Designing a minibinder for a Streptomyces helicase-associated domain

The starting design is a 92-residue minibinder that lays two helices against a helicase-associated domain-containing protein from Streptomyces. All structures, gains, losses and ties described here are computed estimates, not measurements.

Target sequence: MKGSGPFLRGLAALQQYAQREGHVRVPRQWTEHLPTASTGAAGAAEGGGDVSAVRLGVWLSNTRQRRENLTGEQRQALAALGVDWAA

Starting design: SEERRIEIEVKGKNVTIKLVGTFEETKKGKYRFRSQVNITGNKKVDPELIALIKATGKPPETREYTEDQLIKEYKRNLVLAEFFAKVLEENQ

This is the structural model for those sequences.
Amino acid sequence: MKGSGPFLRGLAALQQYAQREGHVRVPRQWTEHLPTASTGAAGAAEGGGDVSAVRLGVWLSNTRQRRENLTGEQRQALAALGVDWAA
Amino acid sequence: SEERRIEIEVKGKNVTIKLVGTFEETKKGKYRFRSQVNITGNKKVDPELIALIKATGKPPETREYTEDQLIKEYKRNLVLAEFFAKVLEENQ
Repeated sequence: MKGSGPFLRGLAALQQYAQREGHVRVPRQWTEHLPTASTGAAGAAEGGGDVSAVRLGVWLSNTRQRRENLTGEQRQALAALGVDWAA
Repeated sequence: SEERRIEIEVKGKNVTIKLVGTFEETKKGKYRFRSQVNITGNKKVDPELIALIKATGKPPETREYTEDQLIKEYKRNLVLAEFFAKVLEENQ
């Protein structure tokens, strides 16, 4: 699946947001912070490092605009998170 | 209260993804749900992809769920596990 790393990163951030917030109405300027594998993770919460940061609001908006390029599997994953335009 | 465990297993050709969820009733009709993602058999898969997939399995442990919310989480986790298995298979 071409480009799956960036999509998976956005999807992981969206899942974390949805699990915390209970919905996927992400503000356009929202940045979500993911835990990193091991490097820098201990200080990431306080340092605000861009290493784990995802511009989730922008990512979701861009993904919607380009939704005709999504595979069926990508649509199903987004729909499972509650993204209504992906159903 | 008693902990209950559910496992969702998606087997691909070279990869197995197992989602392990535990449930604990905290109040009548309310549950704490924790999950994590275990990946096996992915010897030559991009470690960044593995790290991202594992990140999706660590929800905040303080959130309480109703039974309906748990059913939705189960369905969501199944679809996501199937998607992750396909991504991992396509990358090795």

From the binder's first helix, L49, L52 and I53 gather around target L8, while T56 packs on target A12 and hydrogen-bonds to Q15. The following loop and fourth strand reach target R20 and Q19. On the binder's second helix, F83 sits among target M1, F7, L8, L11, E73, Q74 and A77. Binder R76 and V79 rest on the helix around target A80, and binder K86 forms a salt bridge with target E73.

Each round mutates the parent, the best design so far. Mutated positions always belong to the binder.

Round 1. The binder bearing Y to W at position 65, R to Y at position 76 and V to I at position 87 is predicted to engage the target less tightly than the parent does. In the parent, R76 packs on target A80 and L81, V87 brushes target M1 and S4, and Y65 has no steady contact. The variant has no reliable pose, so no single mutation can be blamed. The parent stays.

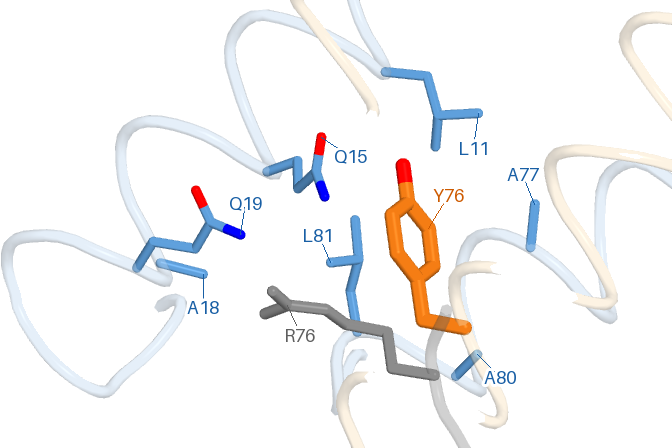
R to Y at position 76 near target Q15, A80 and L81, with the old side chain gray, the new one orange and target residues blue. Each close-up shows one of several predicted models, with close polar atoms joined by dashes; the description keeps to bonds found in a majority of the models.

Round 2. After L to I at position 52 and P to M at position 59, predicted binding is about unchanged. Isoleucine, an isomer of leucine, keeps the packing on target L8 and R9. M59 packs on target Q19, which proline only grazed, and binder F84 reaches target L11. The added contact brings no net benefit, and neither mutation is kept.

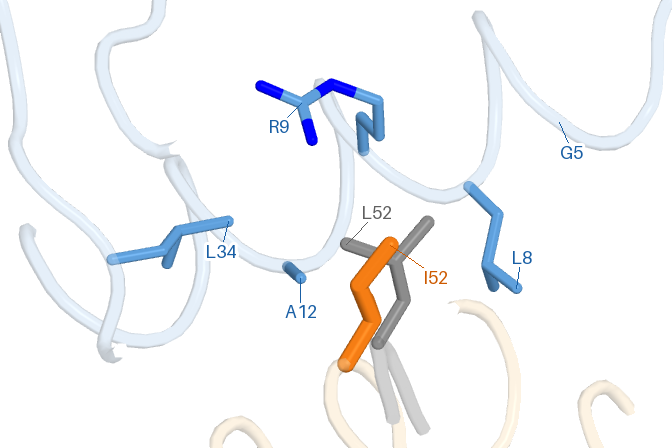
L to I at position 52, with target L8, R9 and A12.

Round 3. With R to K at position 4 and L to I at position 52, recognition of the target is expected to improve. Position 4, on the first strand, makes no steady contact with either side chain, and I52 again covers target L8 and R9. Binder L80 gains target L11, while binder R76 stops packing on target A80. The contacts do not show which mutation helps. Both enter the parent.

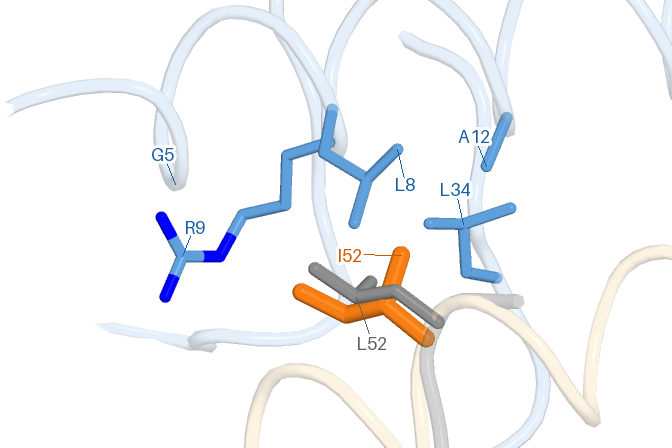
L to I at position 52 beside target G5, L8 and R9.

Round 4. N to L at position 91 is computed to be strongly unfavorable for binding. The asparagine, at the end of the second helix, only skims target S4, yet with leucine no dependable pose emerges. Perhaps this edge of the interface needs a polar group, since leucine's side chain cannot hydrogen-bond to serine or water. N91 stays.

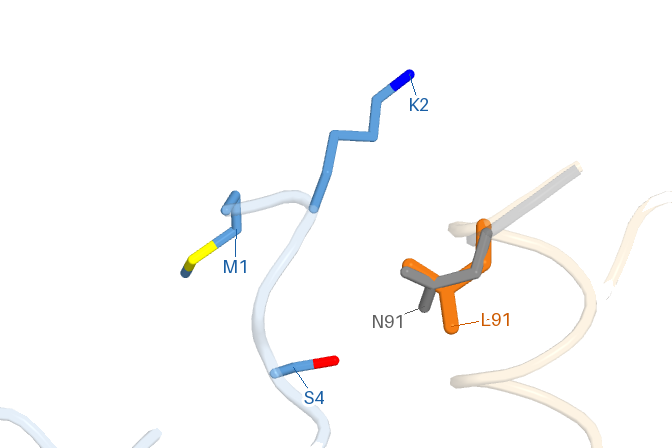
N to L at position 91, near target M1, K2 and S4.

Round 5. Under P to L at position 60, predicted affinity holds roughly steady. The loop proline packs on target R20, whereas leucine finds no lasting partner. That contact therefore seems to contribute little. The parent is unchanged.

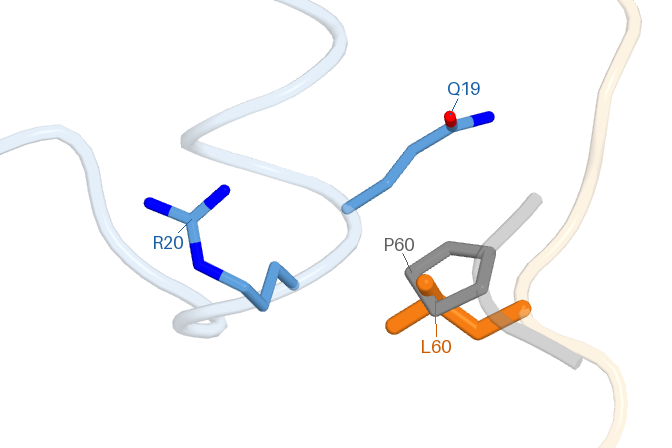
P to L at position 60, with target Q19 and R20.

Round 6. The variant with T to Y at position 56, R to W at position 76 and N to S at position 77 is predicted to be a much weaker binder. In the parent, T56 packs on target A12 and Q15, R76 touches target L81 and hydrogen-bonds to the A80 backbone, and N77 hydrogen-bonds to target Q15. The variant cannot be placed with confidence. Crowding by two large rings is plausible, as is loss of the hydrogen bonds. All three mutations are dropped.

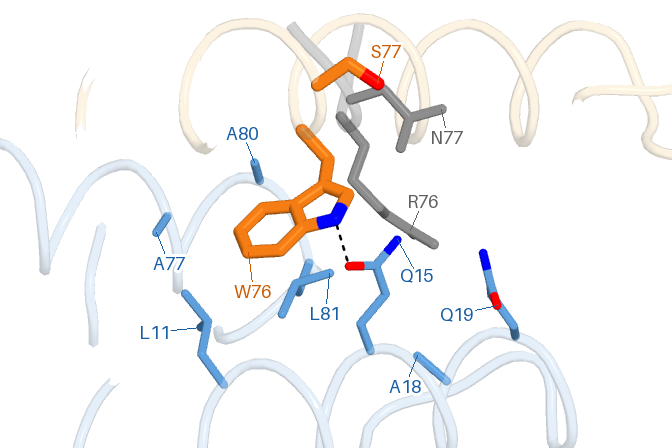
R to W at position 76 and N to S at position 77, with target Q15, A80 and L81.

Round 7. The binder bearing R to I at position 76 is predicted to engage the target more tightly than the parent does. Isoleucine gives up the hydrogen bond to the target A80 backbone and packs on both A80 and L81, although binder F83 loses target A77. A compact hydrocarbon probably suits this nonpolar patch better than a long, charged chain. The aromatic rings tried here may have been too bulky, but neither was tested alone. I76 is carried forward.

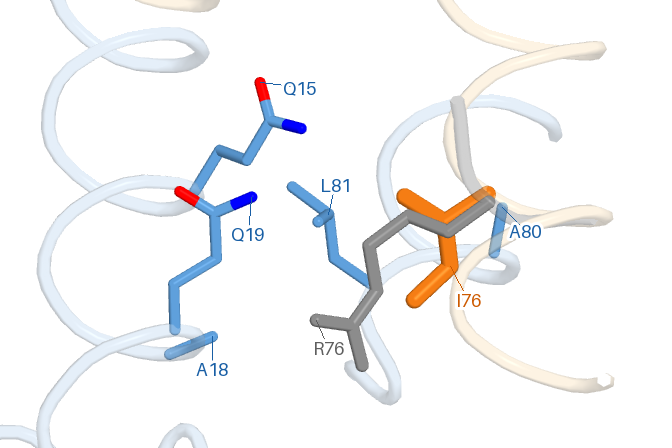
R to I at position 76, facing target A80 and L81.

Round 8. After E to K at position 90, computed binding is essentially the same. Glutamate, late in the second helix, packs on target M1, while lysine has no steady contact. Elsewhere, binder E48 gains a salt bridge with target R9, binder L49 gains target L8, and binder I76 loses target A80. These shifts may offset one another. The parent keeps E90.

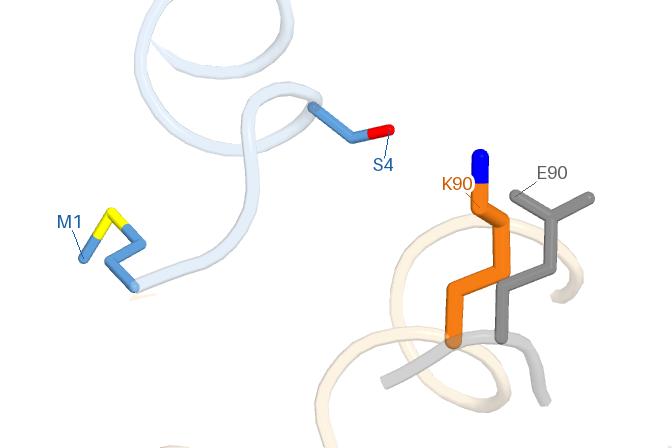
E to K at position 90, near target M1 and S4.

Round 9. Should K to N at position 58 be made, recognition is expected to improve. This loop lysine packs on target P35, whereas the shorter, neutral asparagine lightly touches target Q19. Binder E73 also comes to pack on Q19, and binder E90 leaves target M1. The gain may come from settling this side of the binder toward Q19. N58 joins the parent.

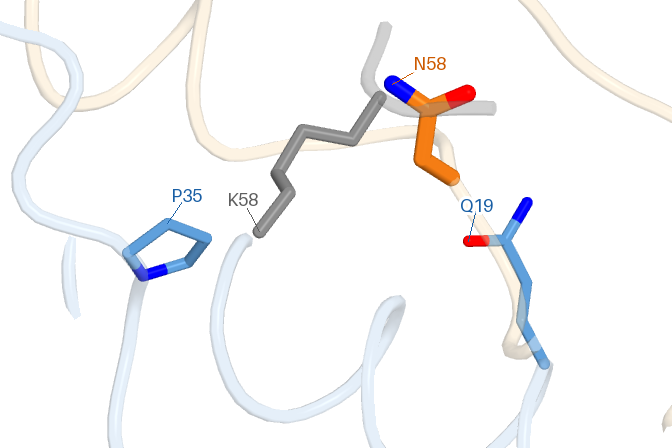
K to N at position 58, with target Q19 and P35.

Round 10. T to M at position 56 is predicted to be favorable for binding. Threonine packs on target A12, while methionine only grazes target Q15 and Q19, so the benefit probably lies nearby. Binder P60 moves from target R20 to Q16, and binder T62 packs on target Q19 as binder E73 stops doing so. Binder R63 now hydrogen-bonds to Q19 backbone to backbone, replacing its earlier bond. A flexible side chain may permit this rearrangement. M56 is kept.

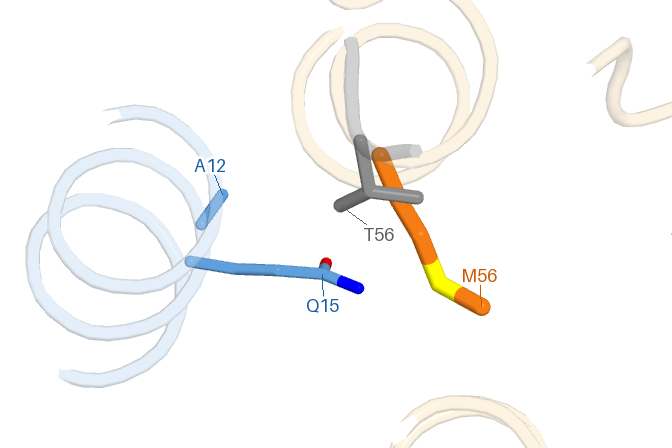
T to M at position 56, with target A12 and Q15.

Round 11. Under P to M at position 59, predicted affinity falls sharply. Both side chains pack on target Q19, but the new contacts of binder P60, T62 and R63 from round 10 are lost. Binder M56 gains target A12, and R63 returns to its earlier hydrogen bond. Proline's rigid ring probably supports the present loop arrangement, which the parent lacked when this mutation appeared tolerated in round 2. P59 stays.

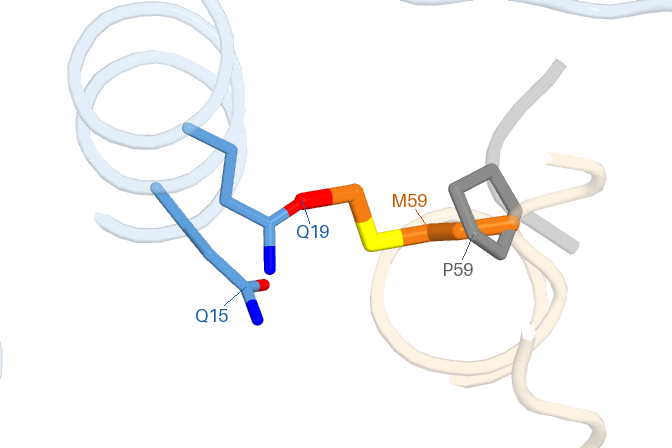
P to M at position 59 near target Q15 and Q19, with the old binder laid onto the new pose.

Round 12. As a variant of the parent, E to Q at position 73 is predicted to be a far weaker binder. The glutamate, on the second helix, hydrogen-bonds to target Q19, while glutamine only brushes target Q15 and Q19. Binder Y65 picks up a hydrogen bond to Q19, but binder T62 and R63 lose their hold on it. Since the side chains are similar in size, the charged carboxylate, a stronger hydrogen-bond acceptor, seems to matter. The mutation is discarded.

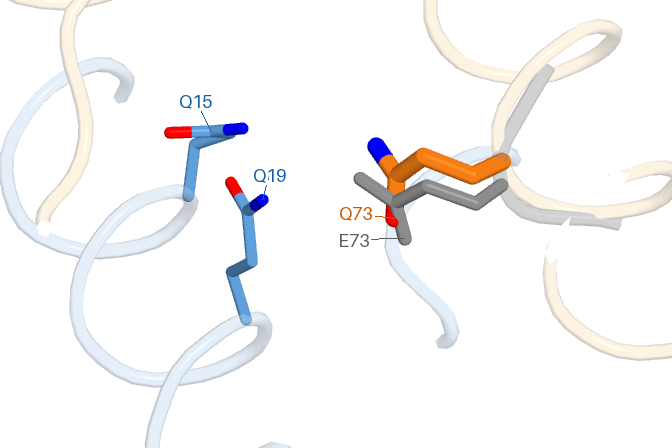
E to Q at position 73, with target Q15 and Q19.

Round 13. The binder bearing S to M at position 35 and A to G at position 55 is expected to engage the target less tightly than the parent does. Position 35, on the third strand, has no steady contact before or after. Glycine removes the methyl group that packs on target L34 and P35, and may loosen the first helix. The loop and strand contacts from round 10 also disappear. Either mutation could be responsible, and neither is kept.

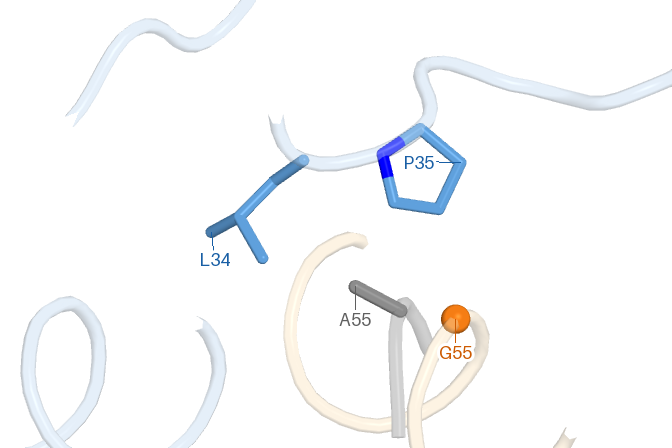
A to G at position 55, with target L34 and P35.

Round 14. After E to K at position 90, now on a later parent, predicted binding is again about unchanged. This time lysine trades packing on target M1 for a salt bridge with target E73. Binder M56 gains target A12, and binder I76 loses target L81. An exposed salt bridge often adds little, because both charges are already well hydrated. The parent stands.

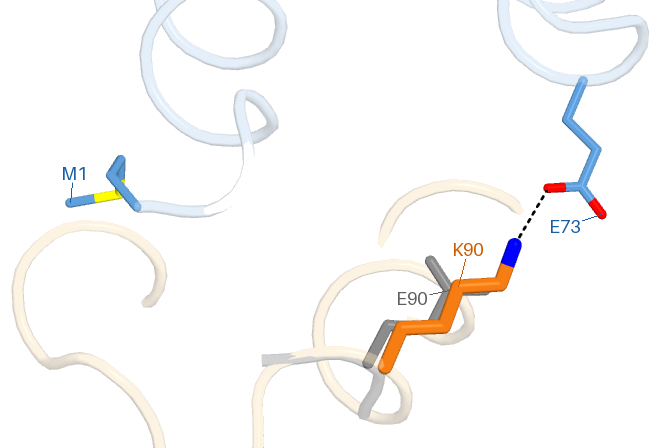
E to K at position 90, with target M1 and E73.

Round 15. With L to Q at position 19, P to M at position 59 and E to Q at position 73, recognition is expected to deteriorate greatly. Position 19, on the second strand, stays clear of the target. M59 packs on target Q16 and Q19, but binder Q73 loses the hydrogen bond to target Q19, and the round 10 contacts go too. The last two mutations each did badly alone, which could account for the result. None is retained.

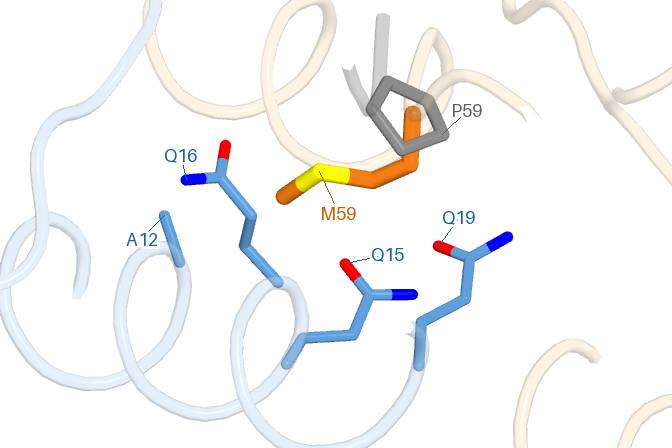
P to M at position 59, with target Q15, Q16 and Q19.

Round 16. The combination of S to M at position 35, I to V at position 50 and E to K at position 90 is computed to be unfavorable for binding. Positions 35 and 50 make no steady contact in either form, and K90 leaves target M1 to graze target E73. The round 10 contacts are lost again. Since K90 alone was neutral, the other two may be disturbing the binder's own fold. The parent stays.

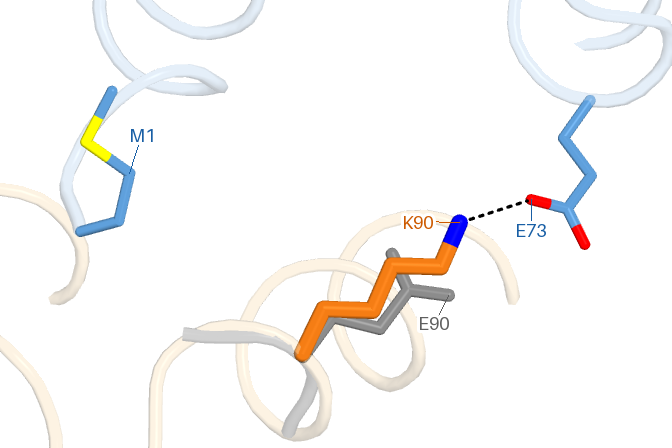
E to K at position 90, shown with target M1 and E73.

Round 17. Under A to N at position 51, A to G at position 55 and Y to L at position 65, predicted affinity goes up. The pose shifts. N51, where alanine had no steady contact, skims target A37, S38 and G40. G55 gives up target L34 and P35 and brushes S38, while L65 loses tyrosine's light touch on target Q19. Binder L49 gains target S4 and L8, and binder M56 gains target L11. This nonpolar packing may outweigh the loss of the round 10 contacts. No single mutation earns the credit, and G55 also featured in a losing variant. All three are kept.

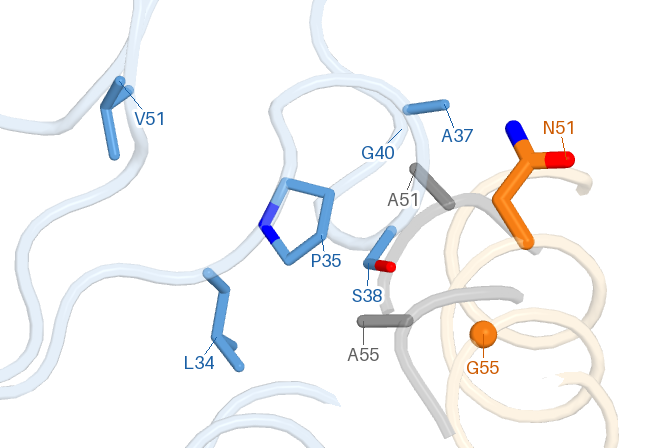
A to N at position 51 and A to G at position 55, with target L34, P35, A37, S38 and G40.

The round 17 design is the best overall, with a confidently modelled interface and predicted binding far better than at the start. It carries K4, N51, I52, G55, M56, N58, L65 and I76.

Final design: SEEKRIEIEVKGKNVTIKLVGTFEETKKGKYRFRSQVNITGNKKVDPELINIIKGMGNPPETRELTEDQLIKEYKINLVLAEFFAKVLEENQ

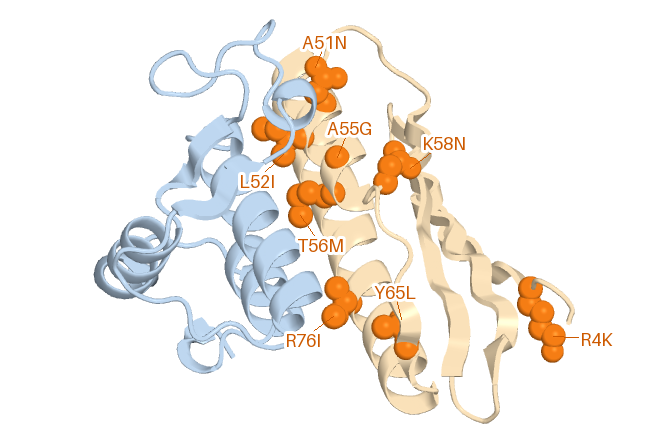
The whole final complex, target pale blue and binder pale orange, with side chains that differ from the start as orange spheres.

The predictions favor nonpolar cover for the target surface around L8, L11 and A12. Binder L49, I52, I53 and flexible M56 supply it from one helix. From the other, aromatic F83 lies among target F7, L8, L11 and A77, with V79 on target Q76 and A80. Position 76 does better with compact isoleucine than with arginine, although it is not among the final pose's main contacts.

Around the rim, the predictions favor polar residues. Binder K86 pairs with target E73, binder N91 hydrogen-bonds to target S4, and asparagine beats lysine at position 58. Near target Q19, where binder R63 packs, they favor keeping proline at 59 and glutamate at 73, as judged before the final shift in pose. Positions 60 and 90 tolerate the changes tried.

The mutations to avoid are leucine at 91, glutamine at 73 and, in the later parent, methionine at 59. Large rings at 56 and 76 and methionine at 35 are also suspect, though they were only tried in combination.